Target, a protein-tyrosine phosphatase from Sphingomonadaceae: MMEANNDFDRVVQLEGGHNFRDIGGYPAADGRSVARGLVYRSGTMSELSDRDHAVLDTLGLQLICDFRSTTERARRPSRLPEAATYEIWSRDHKMSAGDLTEAMRRPGANSETSRRLMIEAYHDLAYEQAPSYRELFLRIAHGPLPLVFHCAAGKDRTGIAAALLLDLLGVTRDLVIEDYQLTDCFFSRGCELVTKDPVGGKLVGIAPEIWEPMMRADPAYLLAMFETVEARHGSAEGFLREELRLGDADIEAVRTRLLV

Starting binder, a nanobody (VHH): QVQLVESGGGLVQPGGSLRLSCAASGSISSFVWVGWYRQAPGEQRESVASMSAKGVIHYADSVKGRFTISRDNAKNTVALQMNSLKPEDTAVYYCHALSVRNLINRDYWGQGTQVTVSS

Computed backbone of the complex, before any changes:
């Protein structure tokens, strides 16, 4: 499954990084492929070492698109090079993660109820993040590349952005889901990072089997997002056009820049 | 293909100085990260001093102010100037280089040179 797309070649090897990888290299339905070296996805960059900065310098990044809230960024600031020449973009937004942990403490909570909560959250998440996704797609269409977009784990906000982009480029649904699931290779690192967070104490007293579904890249989560956008807009491209208000020129620019 | 060869080790009294040199068979400017590690008997190998291609330098806390890493792209070498040496600095010192190609990190190591600080 992962070997079909040479997935080891897409992961940026960082000692302090999390879930940092190239979204390129996938075949598109029209016979072209998604270009490598232009768009990356990631989790938190709060623990990058100086050695990691030397590795990242080989990428030539022009933009870091940070999907995290102001509170998240203040709590775990990215550790970036001082002489960085790239732009950092972010937008404040309300986090719903606290609501999920409250539900996980209620009597009767278990792994299945937590999984259901995640599925329900994915029905809404693309709409909650729509202003950030609009900015990302406009930057891909018209701004300097390469860029990276990220959130805390690189799974939910980031995973939906990646899925919408790959779908627009004509990557098959099966491969879009495989890219999403690649995050499961970083499960242990993701759990470690959450327990280090000063607010990560919100998981204290919750059995791991209850919160584990929140850390997994379960296909059902991403499919819930696609189900909602397809039901409301006819397609994921319809979501980009209607909710993100992307025009023909924007979409064509994205395809022209990223398909080779 | 890439070979790193250390030189300059030896026996020195406490408070003395040594200069280690590492010659590379490939251009050192092509490496994104170069440096020196050391390993004392029964200990894990530890980073001593490193630098990026852009000149960002990192030193272990135990050697700050006493050791200086430098490189000479014309001579294709990386050097470690070690001053005010202590018995605790006794170790085998290894030259290290990192290259990145197609997102794959590759680490290269020298054979090591012994540094002994004893009265």
């Amino acid at each position: 499954m992962m070997e079909a797309n040479n997935d080891f070649d897409r992961v940026v090897q960082l000692e302090g990084g999390h879930n940092f990888r190239d979204i390129g290299g996938y075949p598109a339905a029209d016979g072209r492929s998604v270009a490598r070296g232009l768009v990356y996805r990631s989790g938190t960059m709060s623990e990058l070492s100086d050695r990691d900065h030397a590795v990242l310098d080989t990428l030539g990044l022009q933009l870091i698109c940070d999907f995290r809230s102001t509170t998240e960024r203040a709590r775990r600031p990215s550790r970036l090079p001082e002489a960085a020449t790239y732009e950092i973009w972010s937008r404040d937004h309300k986090m719903s993660a606290g609501d999920l942990t409250e539900a996980m403490r209620r009597p009767g909570a278990n792994s299945e109820t937590s999984r259901r909560l995640m599925i329900e959250a994915y029905h809404d998440l693309a709409y909650e993040q729509a202003p950030s996704y609009r900015e990302l797609f406009l930057r891909i269409a018209h701004g300097p590349l390469p860029l990276v977009f990220h959130c805390a784990a690189g799974k939910d906000r980031t995973g939906i952005a990646a899925a919408l982009l790959l779908d627009l480029l004509g990557v098959t649904r099966d491969l879009v889901i495989e890219d999403y699931q690649l995050t499961d290779c970083f499960f242990s690192r993701g759990c470690e990072l959450v327990t280090k967070d000063p607010v990560g104490g919100k998981l204290v007293g919750i059995a791991p089997e209850i919160w584990e579904p929140m850390m997994r890249a379960d296909p059902a989560y991403l499919l819930a997002m696609f189900e909602t956008v397809e039901a409301r807009h006819g397609s994921a491209e319809g979501f980009l056009r209607e909710e993100l208000r992307l025009g023909d020129a924007d979409i064509e620019a994205v395809r022209t820049r990223l398909l080779v | 293909q890439v070979q790193l060869v250390e030189s300059g080790g030896g026996l020195v009294q406490p408070g003395g100085s040594l200069r280690l040199s590492c010659a590379a068979s490939g251009s050192i400017s092509s490496f994104v990260w170069v440096g020196w590690y050391r390993q004392a008997p029964g200990e894990q190998r530890e980073s001593v001093a490193s630098m990026s291609a852009k000149g960002v330098i990192h030193y272990a806390d135990s050697v700050k102010g006493r050791f200086t890493i430098s490189r000479d792209n014309a001579k294709n070498t990386v050097a470690l100037q070690m001053n005010s040496l202590k018995p605790e600095d006794t170790a085998v010192y290894y030259c290290h280089a990192l290259s990145v190609r197609n997102l794959i990190n590759r680490d290269y190591w020298g054979q090591g040179t012994q540094v002994t600080v004893s009265s």

The site on the target combines helical residues (Asp50, Arg51, Ala54, Val55, Asp57, Thr58, Leu59) with loop residues (Asp9 to Gln13, Asp22). Numbering runs sequentially along each chain and follows no antibody scheme. All structures and outcomes here are computed predictions, with no assay behind them. Each variant is compared with the parent sequence, meaning the best design up to that point.

## Variant 1: V100T

Problem: Binder Val100, in CDR3, rests against the target's Val55 and Thr58. Should we expect V100T to leave predicted binding intact, or change it?

Solution: Change it, much for the worse. Thr100 only grazes those two residues. Threonine has nearly the shape of valine but replaces a methyl with a hydroxyl, which probably suits this nonpolar patch poorly.

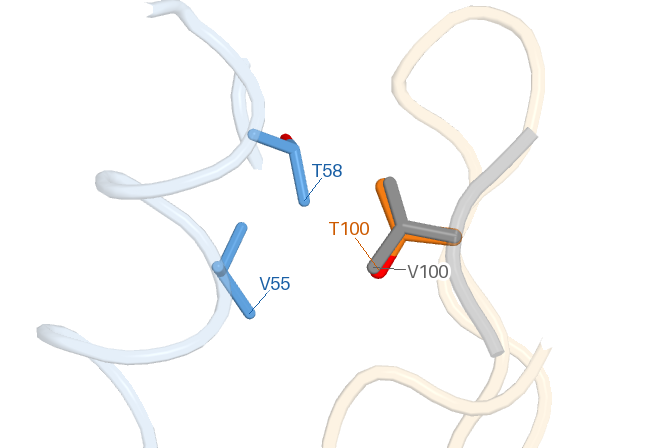
V100T beside target Val55 and Thr58, with the old side chain in gray, the new one in orange and the target's residues in blue. Here and below, any dashes link polar atoms that lie close in one sampled model; only those that persist from model to model count as bonds in the text.

## Variant 2: H58N

Problem: Binder His58, in CDR2, lightly brushes the target's Asp50. Is predicted binding increased, decreased or unchanged by H58N?

Solution: Increased. Asn58 is also only just in contact with Asp50, so the contacts do not explain the gain. H58N is carried forward into the parent sequence.

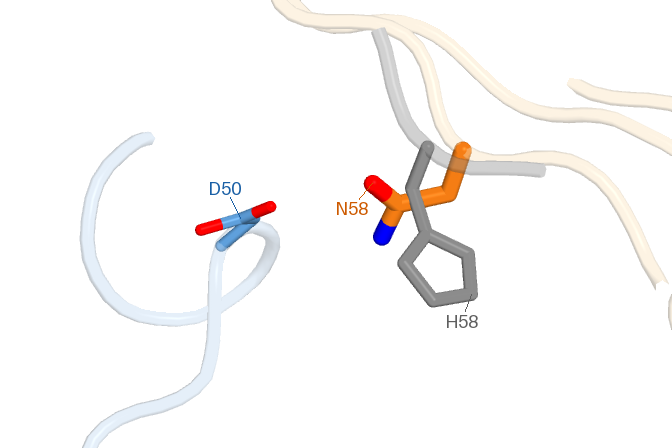
H58N beside target Asp50.

## Variant 3: V100I

Problem: V100I adds one carbon to the binder side chain that meets the target's Val55 and Thr58. Is the target predicted to be bound less tightly?

Solution: Yes, far less tightly. The variant cannot be placed reliably on the target. Isoleucine is nonpolar and branched like valine, so the result suggests a snug space in which size matters as well as polarity.

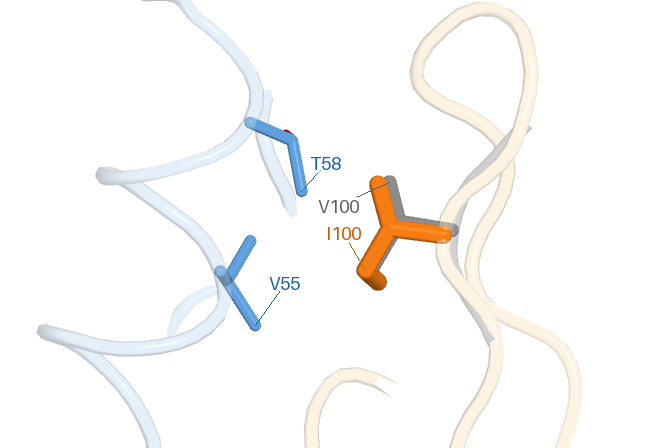
V100I overlaid on the parent's pose, with target Val55 and Thr58.

## Variant 4: I104L

Problem: Binder Ile104, in CDR3, makes glancing contact with the target's Gln13. Going by the predictions, should I104L be avoided?

Solution: Yes, predicted binding drops. Leu104 keeps the same faint contact, which leaves the loss unexplained. Moving the side chain's branch point may alter the shape that the loop prefers.

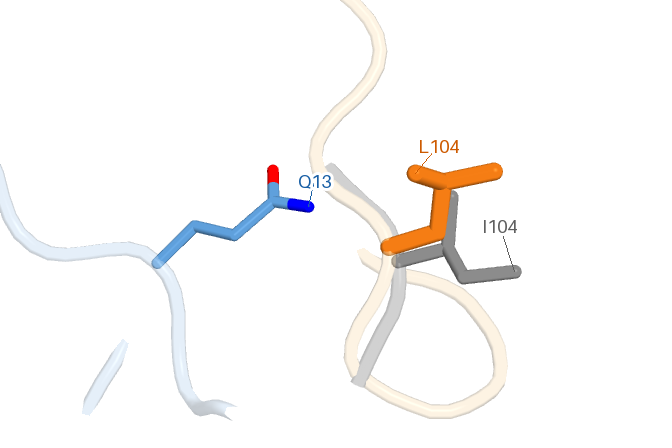
I104L beside target Gln13.

## Variant 5: S52M

Problem: Binder Ser52, in CDR2, just reaches the target's Ala54. Does S52M leave modelled binding intact, or change it?

Solution: It changes it, much for the worse, and the pose becomes uncertain. Serine is small, and a long methionine may not fit so close to the target's helix.

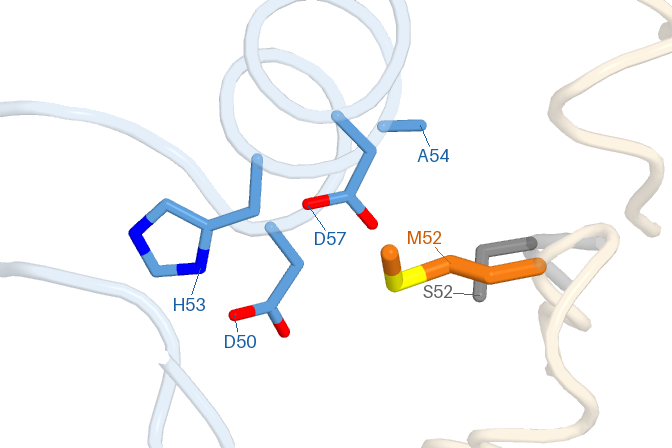
S52M with target Asp50, His53, Ala54 and Asp57.

## Variant 6: N105L

Problem: Binder Asn105, in CDR3, lies against the target's Gln13. It forms hydrogen bonds both to that residue's backbone and through its own backbone. Classify the predicted effect of N105L on binding as increased, decreased or unchanged.

Solution: Greatly decreased, with no dependable pose. Leucine is close to asparagine in size, but its side chain cannot form hydrogen bonds. Losing the amide's link to the Gln13 backbone is the likely cost.

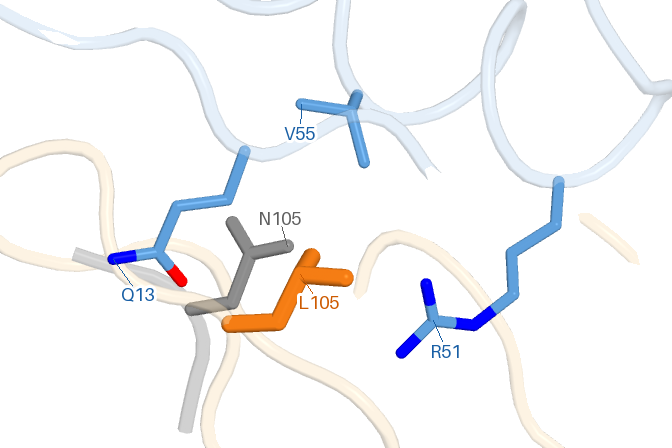
N105L overlaid on the parent's pose, with target Gln13, Arg51 and Val55.

## Variant 7: N105H

Problem: N105H puts an imidazole ring in place of the binder amide that bonds to the target's Gln13. Should we expect the target to be bound less tightly?

Solution: Yes, predicted binding is far weaker, and the variant's placement is unreliable. Histidine can form hydrogen bonds, but its rigid ring probably cannot present a donor or acceptor where an amide does. Polarity alone seems insufficient.

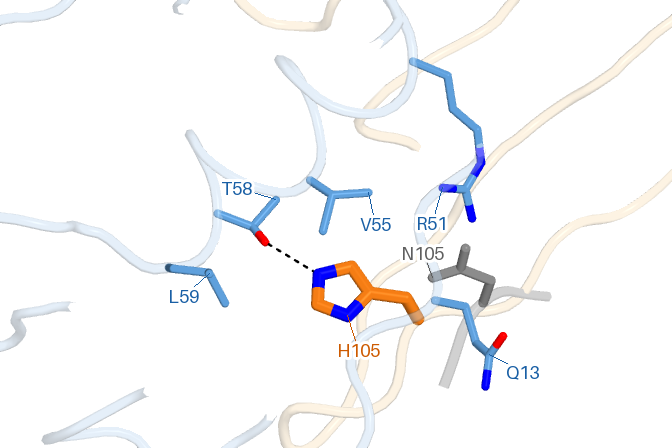
N105H with target Gln13, Arg51, Val55, Thr58 and Leu59.

## Variant 8: K54L

Problem: Binder Lys54, in CDR2, leans on the target's Asp57 and forms a salt bridge with it. Do the predictions advise against K54L?

Solution: Yes, computed binding drops steeply, and no trustworthy pose emerges. Leucine is shorter and has no charge to offer the carboxylate, which suggests that the salt bridge helps anchor CDR2.

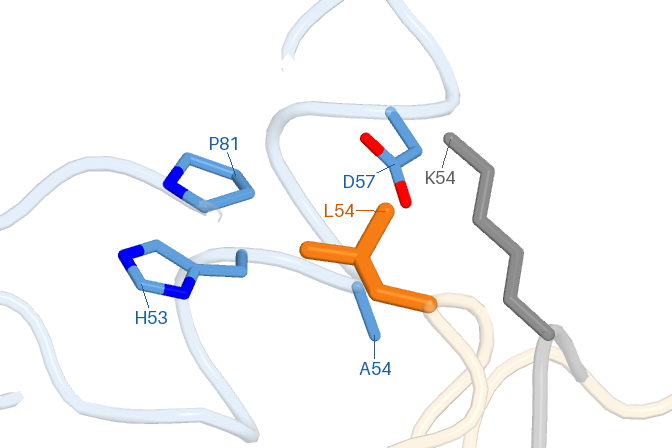
K54L overlaid on the parent's pose, with target His53, Ala54, Asp57 and Pro81.

## Variant 9: N102K

Problem: Binder Asn102, in CDR3, skims the target's Asp9. Should we expect N102K to preserve predicted binding, or change it?

Solution: Change it, for the worse. Although lysine could in principle pair with aspartate, Lys102 makes no consistent contact with the target. The compact asparagine may matter more for the loop's shape than for direct contact.

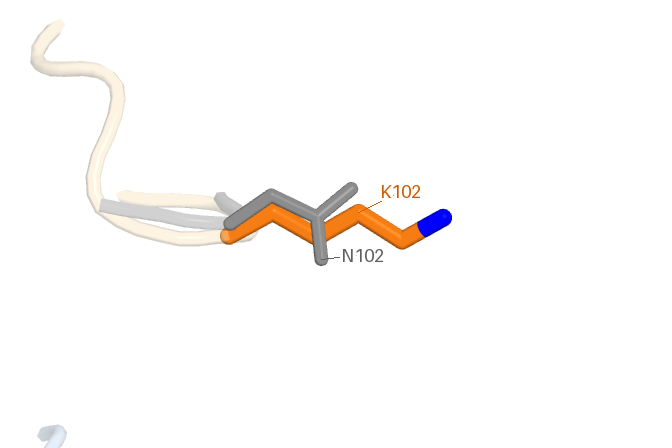
N102K, with no target residue near enough to be drawn.

## Variant 10: S52N

Problem: S52N replaces the binder serine that grazes the target's Ala54 with another polar residue. Is modelled binding increased, decreased or unchanged?

Solution: Sharply decreased. Asn52 still grazes Ala54, but nearby binder Val56 loses its hold on the target's Asp50. Both methionine and asparagine are larger than serine, so extra bulk here plausibly disturbs how CDR2 sits.

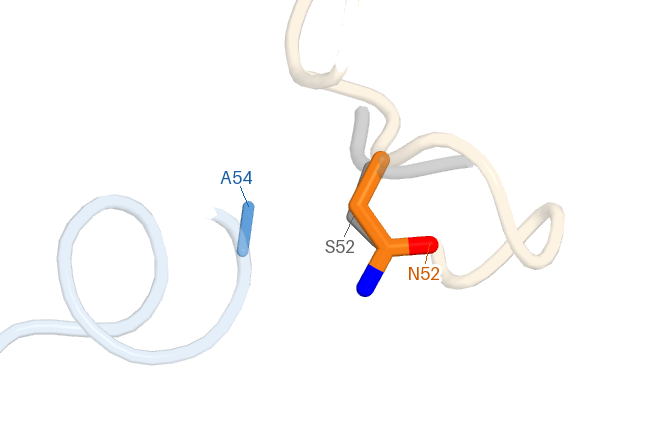
S52N beside target Ala54.

## Variant 11: L103A

Problem: Binder Leu103, in CDR3, nestles against the target's Arg10 and Val12. Is the target predicted to be held less tightly after L103A?

Solution: Yes, less tightly. Ala103 makes only faint contact with target Val11, Val12 and Leu59. A lone methyl probably buries too little of the nonpolar surface that leucine covers.

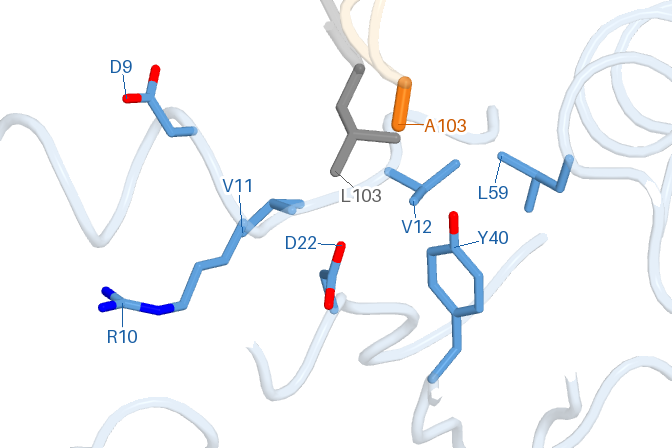
L103A with target Asp9 to Val12, Asp22, Tyr40 and Leu59.

## Variant 12: N102Y

Problem: N102Y installs an aromatic ring where binder Asn102 skims the target's Asp9. On the predictions, should it be avoided?

Solution: Yes, computed binding falls. Tyr102 also only skims Asp9, while neighboring Leu103 loses its close contact with the target's Val12. As with lysine, a larger side chain finds no firm partner and may unsettle the loop.

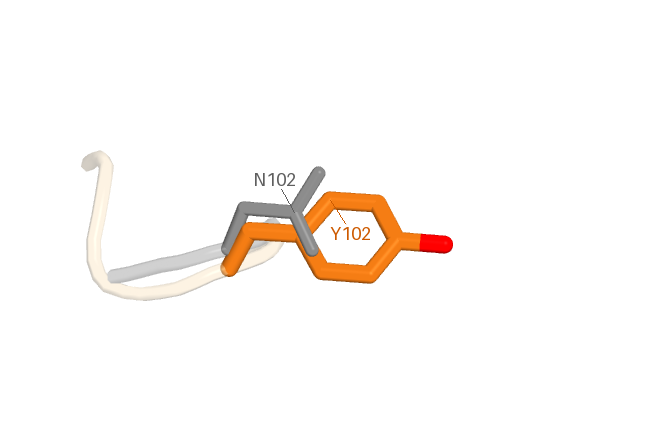
N102Y, with no target residue in drawing range.

## Variant 13: V100F

Problem: V100F places a phenyl ring where binder Val100 meets the target's Val55 and Thr58. Does predicted binding stay intact, or change?

Solution: It changes, much for the worse, and the pose is left in doubt. Crowding is the likely cause. Taken with threonine and isoleucine, this points to a spot that needs a side chain both small and nonpolar.

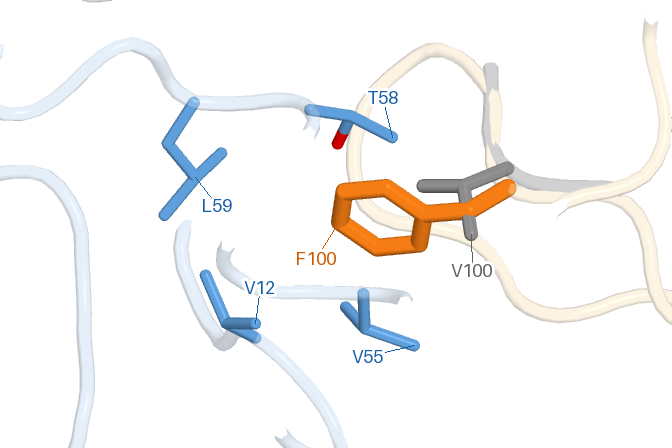
V100F with target Val12, Val55, Thr58 and Leu59.

## Variant 14: W33L

Problem: Binder Trp33, in CDR1, lies against the target's Asp50 and Arg51. Classify the predicted effect of W33L on binding as increased, decreased or unchanged.

Solution: Increased. Leu33 sits against target Arg51 and Ala54, and binder Val32 gains contact with target Thr58. Meanwhile, binder Val56 and Asn105 lose their close packing with Asp50 and Gln13, respectively. The smaller nonpolar side chain may let CDR1 settle better along the helix. W33L joins H58N in the parent sequence.

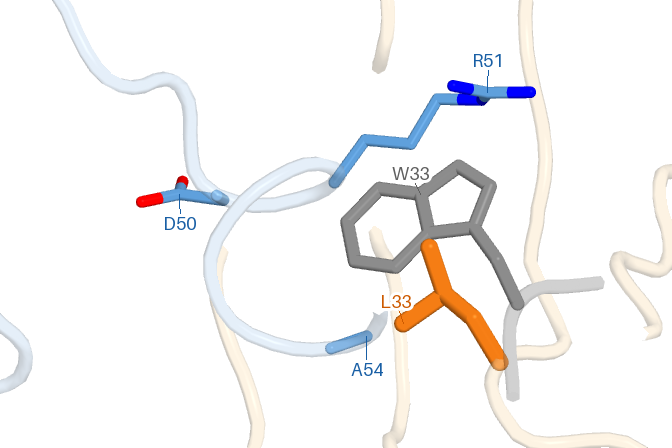
W33L with target Asp50, Arg51 and Ala54.

## Variant 15: N105Q

Problem: In the current parent sequence, binder Asn105 hydrogen-bonds to the backbone of the target's Gln13. Is the target predicted to be bound less tightly after N105Q?

Solution: No, about equally tightly. Gln105 keeps that bond, adds one to target Arg51, and presses against Gln13 and Val55. However, binder Leu103 loses its packing with target Arg10 and Val12, so gains and losses may cancel. Unlike leucine and histidine, glutamine retains the amide, which appears to be the useful feature. The parent sequence keeps Asn105.

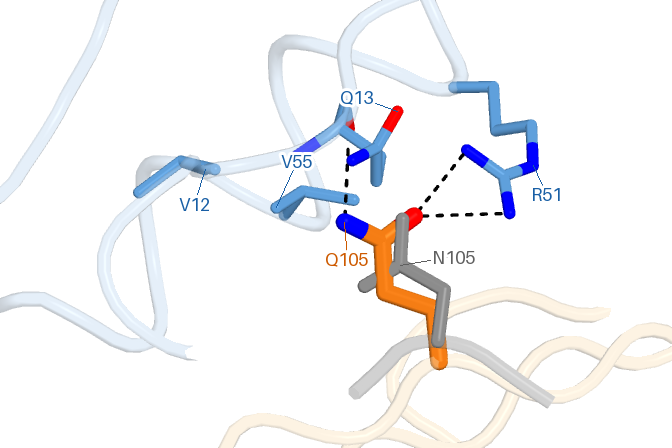
N105Q with target Val12, Gln13, Arg51 and Val55.

## Variant 16: D107K

Problem: Binder Asp107, in CDR3, forms a salt bridge with the target's Arg51. Do the predictions advise against D107K?

Solution: Yes, modelled binding drops sharply, and the variant has no reliable placement. Reversing the charge removes the ion pair and probably sets two positive groups against each other.

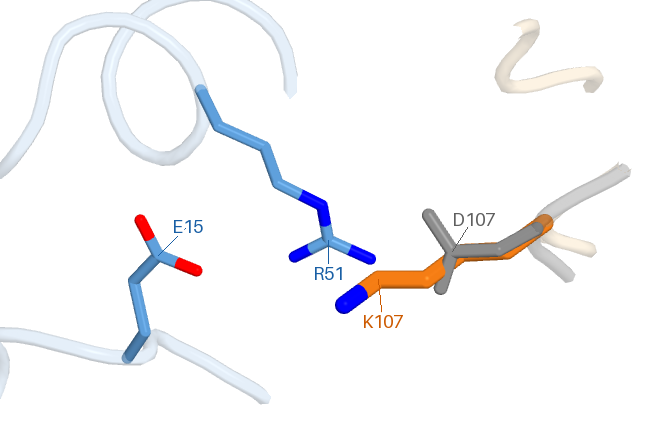
D107K overlaid on the parent's pose, with target Glu15 and Arg51.

## The resulting design

The best design overall is W33L+H58N: QVQLVESGGGLVQPGGSLRLSCAASGSISSFVLVGWYRQAPGEQRESVASMSAKGVINYADSVKGRFTISRDNAKNTVALQMNSLKPEDTAVYYCHALSVRNLINRDYWGQGTQVTVSS

It is predicted to bind far better than the starting nanobody, and its interface is modelled with confidence.

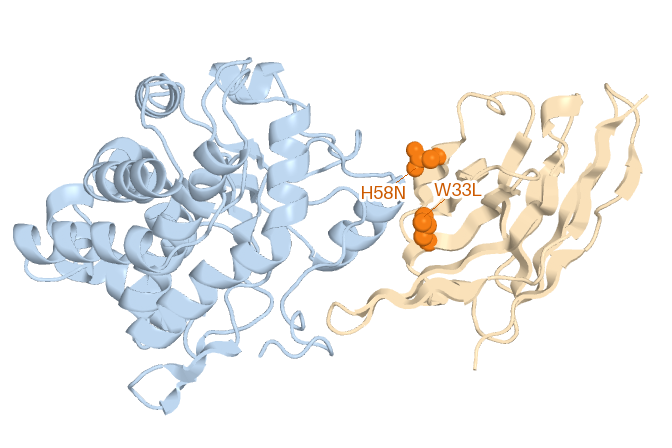
The whole final complex, with the target in pale blue, the binder in pale orange and the side chains that differ from the start as orange spheres.

## What this target wants

Along the target's helix, the predictions favor modestly sized nonpolar side chains. Binder Val32 covers Ala54 and Thr58, Leu33 covers Arg51 and Ala54, Leu98 meets Arg51, and Val100 fits against Val55 and Thr58. Leucine is preferred to tryptophan at position 33. Asparagine is preferred to histidine at position 58, and in the final model it rests against target Asp50.

They also favor complementary charges, with binder Lys54 facing target Asp57 and binder Asp107 facing target Arg51. On the target's loop, they favor a leucine-sized nonpolar group at binder position 103 for Arg10 and Val12, and an amide at position 105, asparagine or glutamine, for the Gln13 backbone.

The predictions argue against a larger or more polar residue at binder position 100, added bulk at 52 or 102, trimming Leu103, losing the amide at 105 and breaking either salt bridge. They also prefer isoleucine to leucine at 104, a reminder that a residue with little direct contact can still matter.